# Mutating a minibinder against a Novosphingobium response regulatory domain

The target is a response regulatory domain-containing protein from Novosphingobium.

Target sequence: MGQSCCPNDGCRVLVLDDEPLILLDLEFAVEDAGCVPLTALELAEALAIAESEHIVAAILDVSLAHGQTCAPVAKALAERGVPYVLHTGDLDRMDEAVRKLGGVLVPKPTPAAVVVSRALEGVTLRQGA

Starting binder, 65 residues: DSEERREIFTEFVERIVRARKRGKREYREAAKPLAAFFMENEEDGGFSDQEVAIMERIIERIERN

Nothing here is measured: every structure is modelled, and every effect on binding is a computed judgment of the interface.

The binder rests its first and third helices on the target. F9, T10, V13, E14, I16 and V17 of helix 1 cover a nonpolar patch formed by target P20, L21, L24 and L41. From helix 3, E51, I54, I58 and R61 span target L21, L24, D25 and F28. Around this patch, binder R18, R20, K21 and R61 form salt bridges with acidic target residues.

Each mutant is made from, and compared with, the best design so far, called the template. Mutations are always in the binder, and the template stays the same unless a mutant is said to replace it.

## R18A/E51M

Binder R18 forms a salt bridge with target E42, and E51 packs against target L21. Does R18A/E51M improve binding, or is it a liability?

Prediction: It is a major liability. The mutant has no reliable modelled placement, so its contacts are unknown. Alanine cannot form a salt bridge, but either mutation could be responsible.

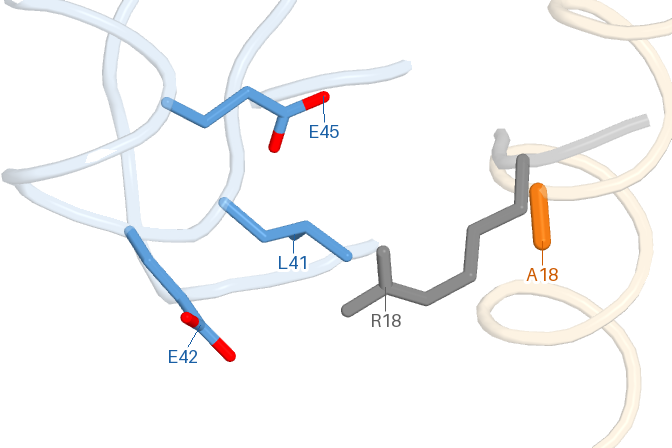
R18A near target L41, E42 and E45, with the old side chain gray, the new one orange and target residues blue. The close-ups each come from a single predicted structure, whose polar contacts are dashed; the text counts only contacts that most of the models share.

## F9I/I16W

In helix 1, F9 lies against target L21 and I16 against target L24. Is F9I/I16W a tighter or a looser binder than the template?

Prediction: Looser. Again the binder cannot be placed with confidence. Losing an aromatic ring at 9 or adding a bulky one at 16 may spoil the fit.

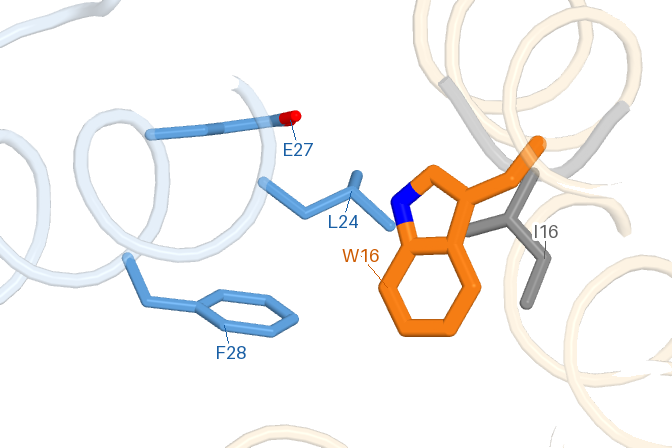
I16W with target L24, E27 and F28.

## R20K/K24P

Binder R20 packs against target E27 and F28 and forms salt bridges with E27 and E31. Binder K24, in helix 2, has no steady target contact. Could R20K/K24P weaken the interaction?

Prediction: Unlikely; it should strengthen it. Lysine keeps arginine's contacts, and proline stays off the target. Binder I54 gains target F28, while I16 loosens from target L24. These changes hardly explain the gain, though proline may steady the start of its helix. This mutant becomes the template.

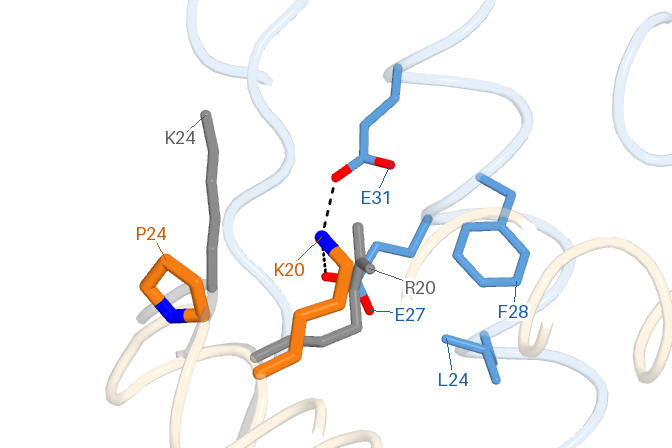
R20K/K24P with target L24, E27, F28 and E31.

## K21R/Q50K

Binder K21 packs against target T39, hydrogen-bonds to its backbone and pairs with target E45. Q50, in helix 3, has no steady partner. Is K21R/Q50K enhancing, neutral or detrimental for affinity?

Prediction: Detrimental. R21 keeps E45 but loses T39. New salt bridges, from K50 to target D25 and from R18 to target E45, do not rescue the design. The lost hydrogen bond may matter, or lysine may suit position 50 poorly.

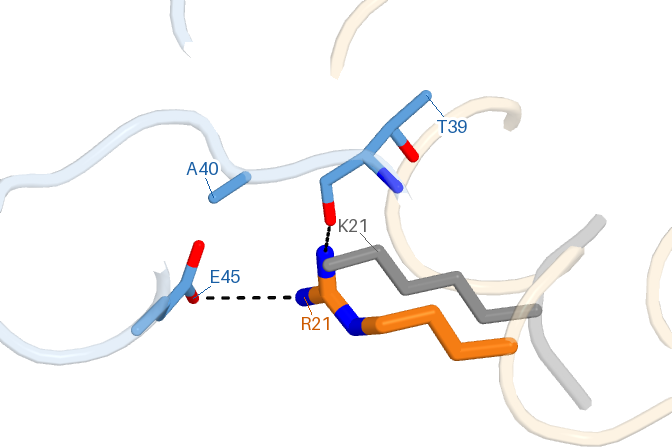
K21R with target T39, A40 and E45.

## K21L/I54F

Binder K21 holds target T39 and E45, while I54 sits among target L21, L24, D25 and F28. Does K21L/I54F make a better binder?

Prediction: No, a worse one. The leucine finds no steady partner, and F54 misses target F28. The binder shifts, with K20 leaving target E27 for the T39 backbone. Leucine cannot replace lysine's polar bonds, and the larger ring may also displace helix 3.

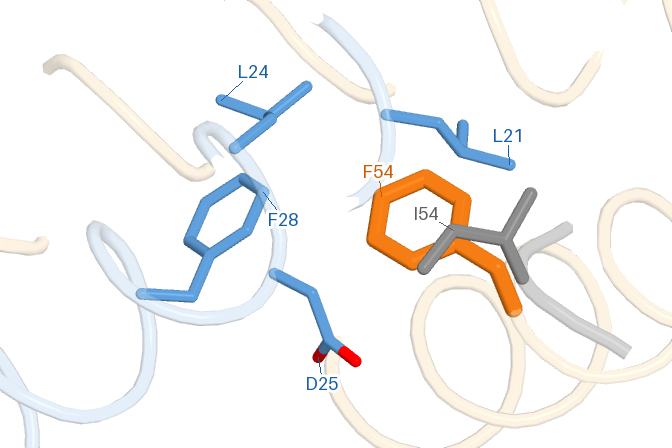
I54F with target L21, L24, D25 and F28, the old binder laid onto the new pose.

## E14D/V17L

Binder E14 touches target P20 and L41, and V17 touches target L24 and L41. Does E14D/V17L help binding or hinder it?

Prediction: It hinders it severely. The shorter D14 reaches only P20, while L17 spreads onto target P20 and L23 as well. Binder K21 loses its packing on target T39, and I54 loses target F28. Leucine may be wedging the surfaces apart, though the shortened acid could share the blame.

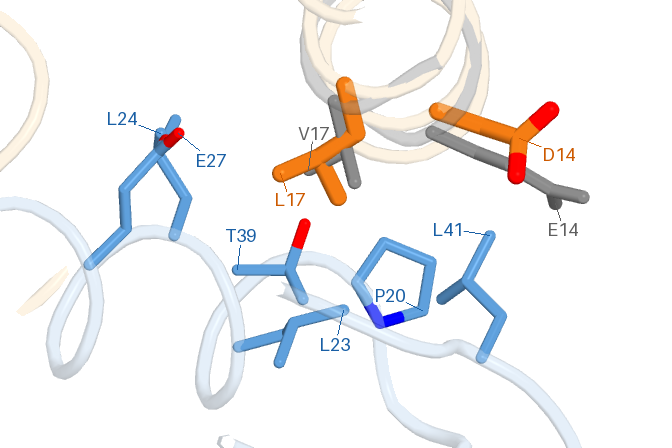
E14D/V17L with target P20, L23, L24, E27, T39 and L41.

## R57L/I58F

In helix 3, R57 lies on target F28 and pairs with D32, and I58 packs against target L24 and F28. Should R57L/I58F bind more tightly or more loosely?

Prediction: More loosely. L57 only grazes target D25 and F28. F58 keeps isoleucine's partners, but binder V17 loses target L24 and I54 loses F28, suggesting that the ring crowds its neighbours.

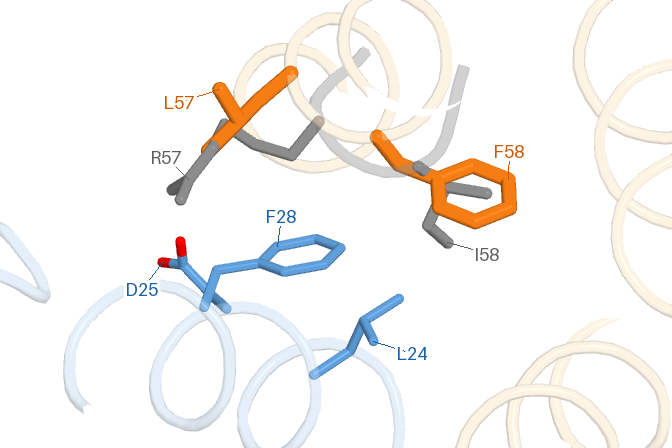
R57L/I58F with target L24, D25 and F28, the old binder laid onto the new pose.

## R18L/R57H

Binder R18 pairs with target E42, and R57 contacts target F28 and D32. Could R18L/R57H weaken the interaction?

Prediction: Yes, it likely does. L18 merely brushes target L41, and H57 keeps F28 without the salt bridge. Binder I16 regains target L24 as I54 loses F28. Giving up both positive charges beside an acidic surface is a plausible cost.

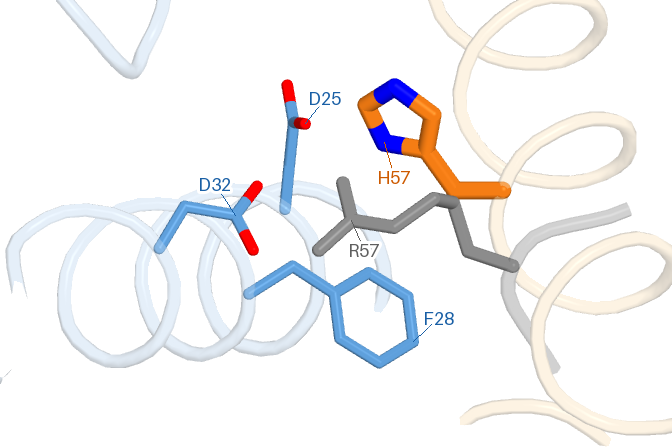
R57H with target D25, F28 and D32.

## T10Y/R57N

Binder T10 rests on target P20, and R57 on target F28 and D32. How would you classify T10Y/R57N: enhancing, neutral or detrimental?

Prediction: Detrimental. Y10 still touches only P20, and N57 scarcely reaches target D25 and F28. Binder I16 picks up target L24 and Y27 picks up F28, but V13 loses L24 and I54 loses both. This disturbed central packing may explain the decline.

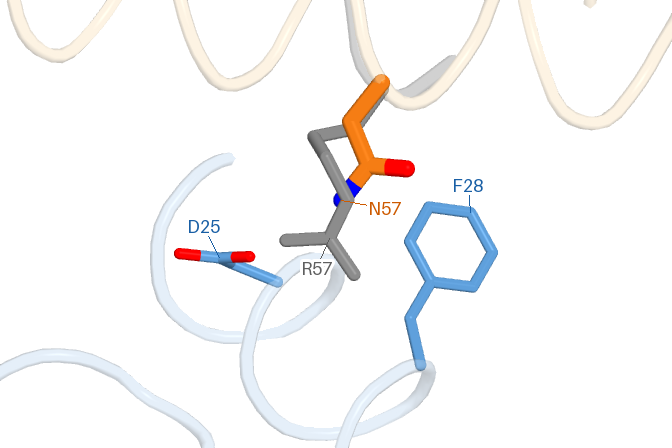
R57N with target D25 and F28, the old binder laid onto the new pose.

## K20Q/R61K

Binder K20 and R61 both pack against target F28. K20 pairs with target E27 and E31, and R61 with E31 and D32. Is K20Q/R61K a better binder?

Prediction: No, it is worse. Q20 leaves its partners to hydrogen-bond with target T39. K61 pairs with E27 and E31 but leaves F28, and binder I54 loses target L21 and D25. The original pair probably does better by combining charge with cover for the aromatic ring.

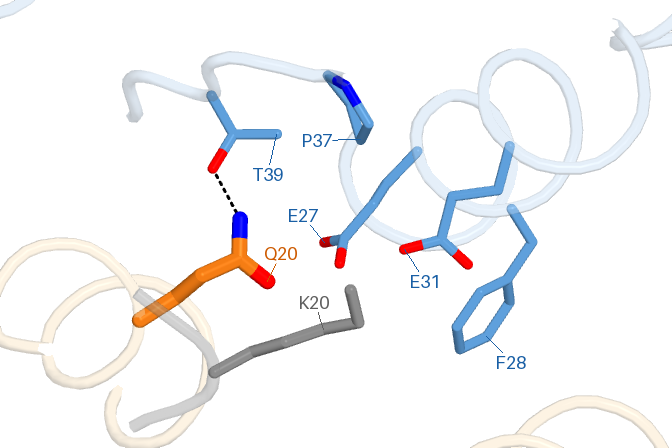
K20Q with target E27, F28, E31, P37 and T39.

## V13I/K21R

Binder V13 packs against target P20, L21 and L24, and K21 holds target T39 and E45. Does V13I/K21R improve binding, or is it a liability?

Prediction: Neither; it is about neutral. I13 loses target L21, which binder Q50 now touches. This time R21 keeps the T39 backbone bond and the E45 salt bridge, and adds another hydrogen bond to T39. Arginine thus seems acceptable when it preserves these links.

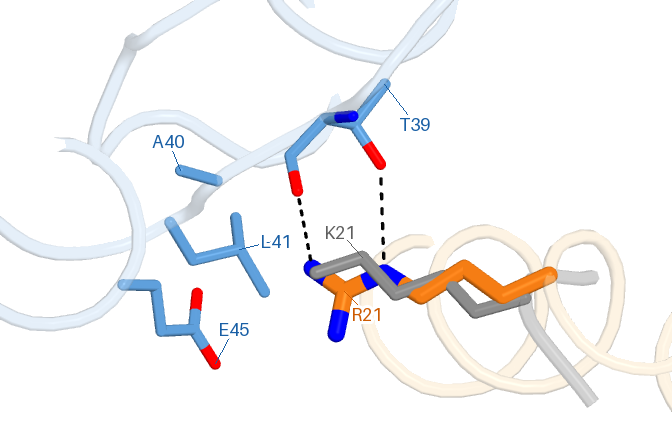
K21R with target T39, A40, L41 and E45.

## R18K/I58E

Binder R18 pairs with target E42, and I58 covers target L24 and F28. Is R18K/I58E tighter or looser than the template?

Prediction: Much looser. K18 has no steady contact despite its charge, and E58 keeps only F28. Placing a carboxylate on a nonpolar patch of an acidic target is probably costly, although the lost salt bridge may contribute.

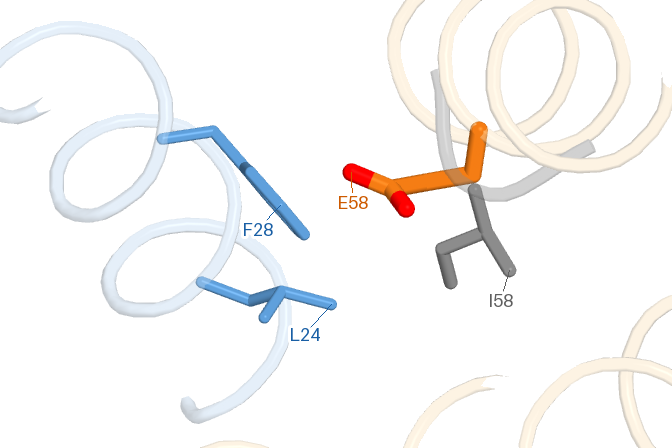
I58E with target L24 and F28, the old binder laid onto the new pose.

## V13T/I16V

Binder V13 meets target P20, L21 and L24, while I16 only skims target L24. Could V13T/I16V weaken the interaction?

Prediction: Unlikely; it should strengthen it. T13 keeps P20 and L21, and V16 settles against L24. Binder Y27 gains target F28 and R57 pairs with target D25, while I54 loses L24 and F28 and R57 also leaves F28. Compact, branched side chains may seat helix 1 better, but neither mutation can be credited alone. This mutant becomes the template.

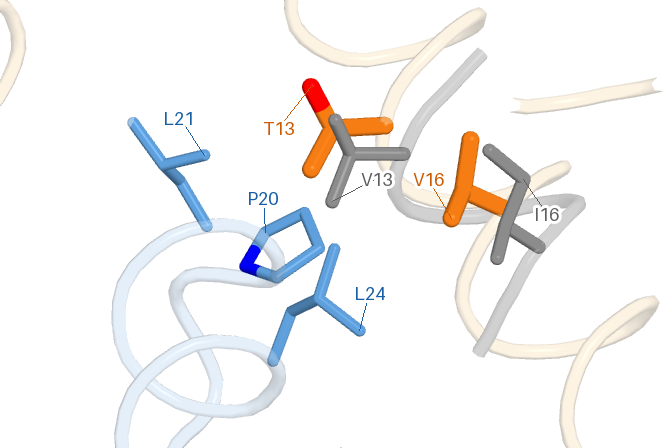
V13T/I16V with target P20, L21 and L24.

## K20L/Q50R

Binder K20 contacts target E27, F28 and E31, and Q50 lightly touches target I22 and P109. Is K20L/Q50R enhancing, neutral or detrimental?

Prediction: Strongly detrimental. L20 packs only against E27, and R50 just grazes target D25, P109 and T110. As with K20Q, removing the charge forfeits the salt bridges, a likely source of the loss.

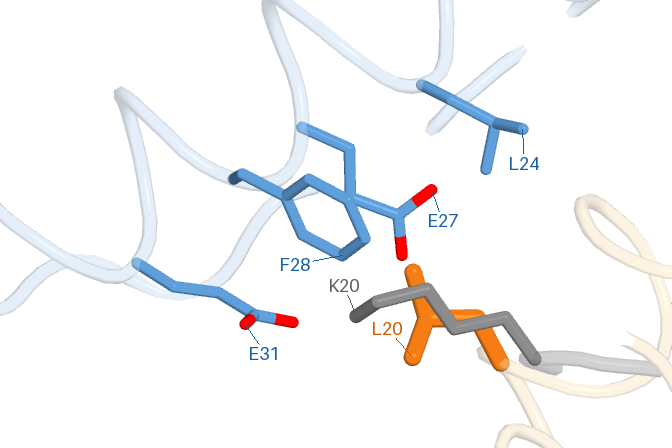
K20L with target L24, E27, F28 and E31.

## I54F/R61E

Binder I54 packs against target L21 and D25, while R61 lies on target F28 and pairs with D32. Does I54F/R61E make a better binder?

Prediction: No, a worse one. F54 contacts target L21, L24 and F28, and E61 hardly reaches F28. Binder R18 and Q50 gain polar bonds, but V16, V17 and Y27 lose packing. Glutamate is probably repelled by target D32, and the ring at 54 may again be too large.

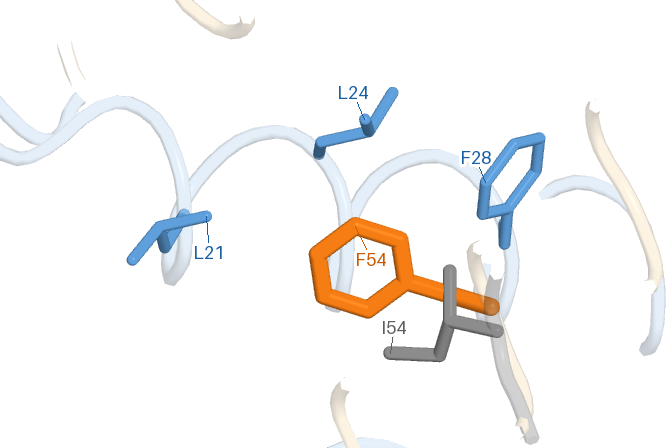
I54F with target L21, L24 and F28, the old binder laid onto the new pose.

## R6Q/E51Q

Binder R6, early in helix 1, has no steady target contact, and E51 packs against target L21. Does R6Q/E51Q help binding or hinder it?

Prediction: It helps. Q6 stays off the target and Q51 keeps L21, so the contacts do not explain the gain. Removing a negative charge close to an acidic target is one possibility. This mutant becomes the template.

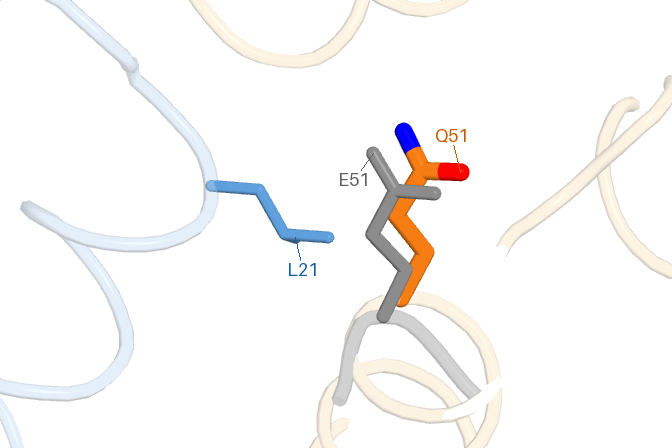
E51Q with target L21.

## E29I/R57S

Binder E29, in helix 2, has no steady target contact, while R57 pairs with target D25. Should E29I/R57S bind more tightly or more loosely?

Prediction: Neither; affinity roughly matches the template. Neither new residue holds the target. The salt bridge from 57 appears dispensable here, so earlier losses involving this position may owe more to the accompanying mutations.

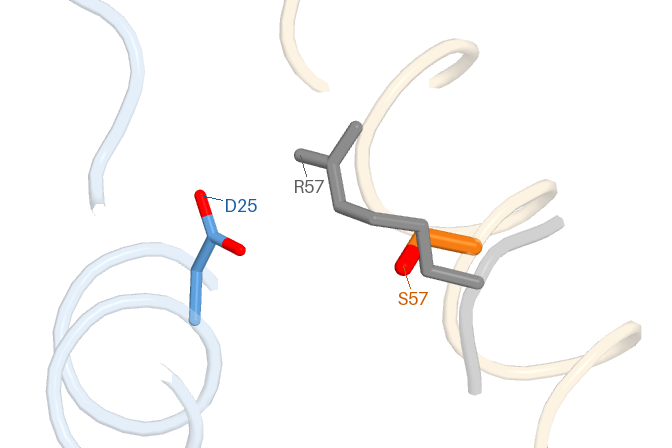
R57S with target D25.

## F9R/R18M

Binder F9 packs against target L21, and R18 now only brushes target L41. Could F9R/R18M weaken the interaction?

Prediction: Yes, likely by a large margin. Neither new residue makes a steady contact, and the binder shifts. T10 and E14 lose target P20, and T13 loses target L21, while V16 and K20 find new partners. F9 may anchor this end of helix 1, although every mutant replacing R18 also fares poorly.

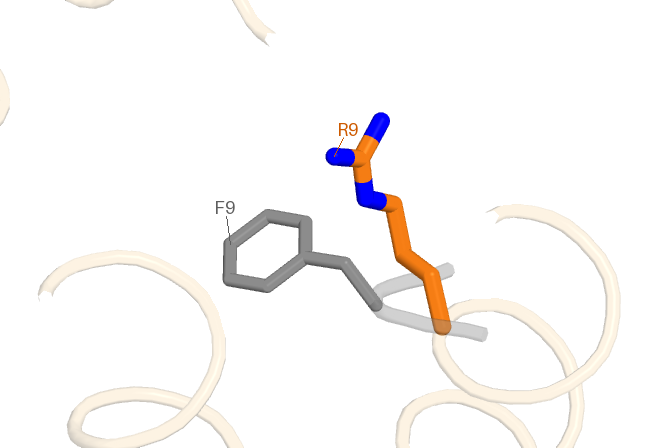
F9R, with the old binder laid onto the new pose and no target residue close enough to draw.

## The final design

The best design carries R6Q/V13T/I16V/R20K/K24P/E51Q. It is predicted to bind far better than the starting design, with a confidently modelled interface.

Final sequence: DSEERQEIFTEFTERVVRAKKRGPREYREAAKPLAAFFMENEEDGGFSDQQVAIMERIIERIERN

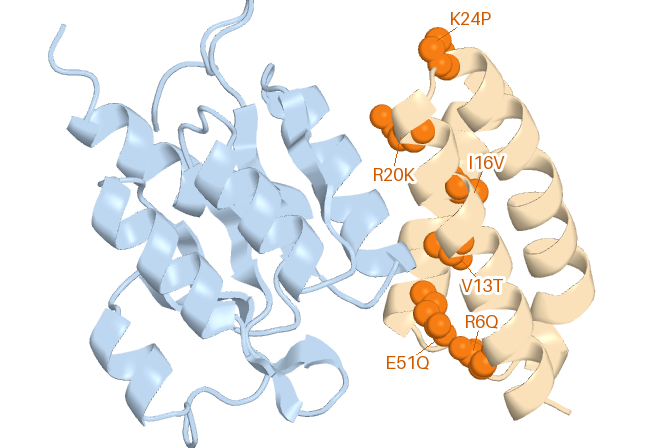
The final complex, with the target pale blue, the binder pale orange and side chains that differ from the start as orange spheres.

## What this target wants

The predictions favor a close fit over target P20, L21, L24 and F28, ringed by positive charge. Because the mutations come in pairs, preferences at single positions remain inferences.

On the nonpolar patch, the favored binder has aromatic F9 against target L21, compact T10, T13, V16 and V17 along helix 1, and E14 reaching target P20. Helix 3 supplies uncharged Q51 and the branched I54 and I58, with M55 also touching target L21. From helix 2, Y27 meets target F28.

At the rim, the predictions favor long, basic side chains: binder K20 for target E27 and E31, K21 or perhaps arginine for target T39 and E45, and R61 for target F28 and D32. R18 is best kept despite its variable contacts, whereas position 57 appears more forgiving.

They disfavor bulkier residues at binder positions 10, 16, 17, 54 and 58, acids at 58 and 61, and loss of charge at 20 or 21. Extra contacts alone do not signal a better design, and neither mutant with added positive charge at 50 is predicted to help.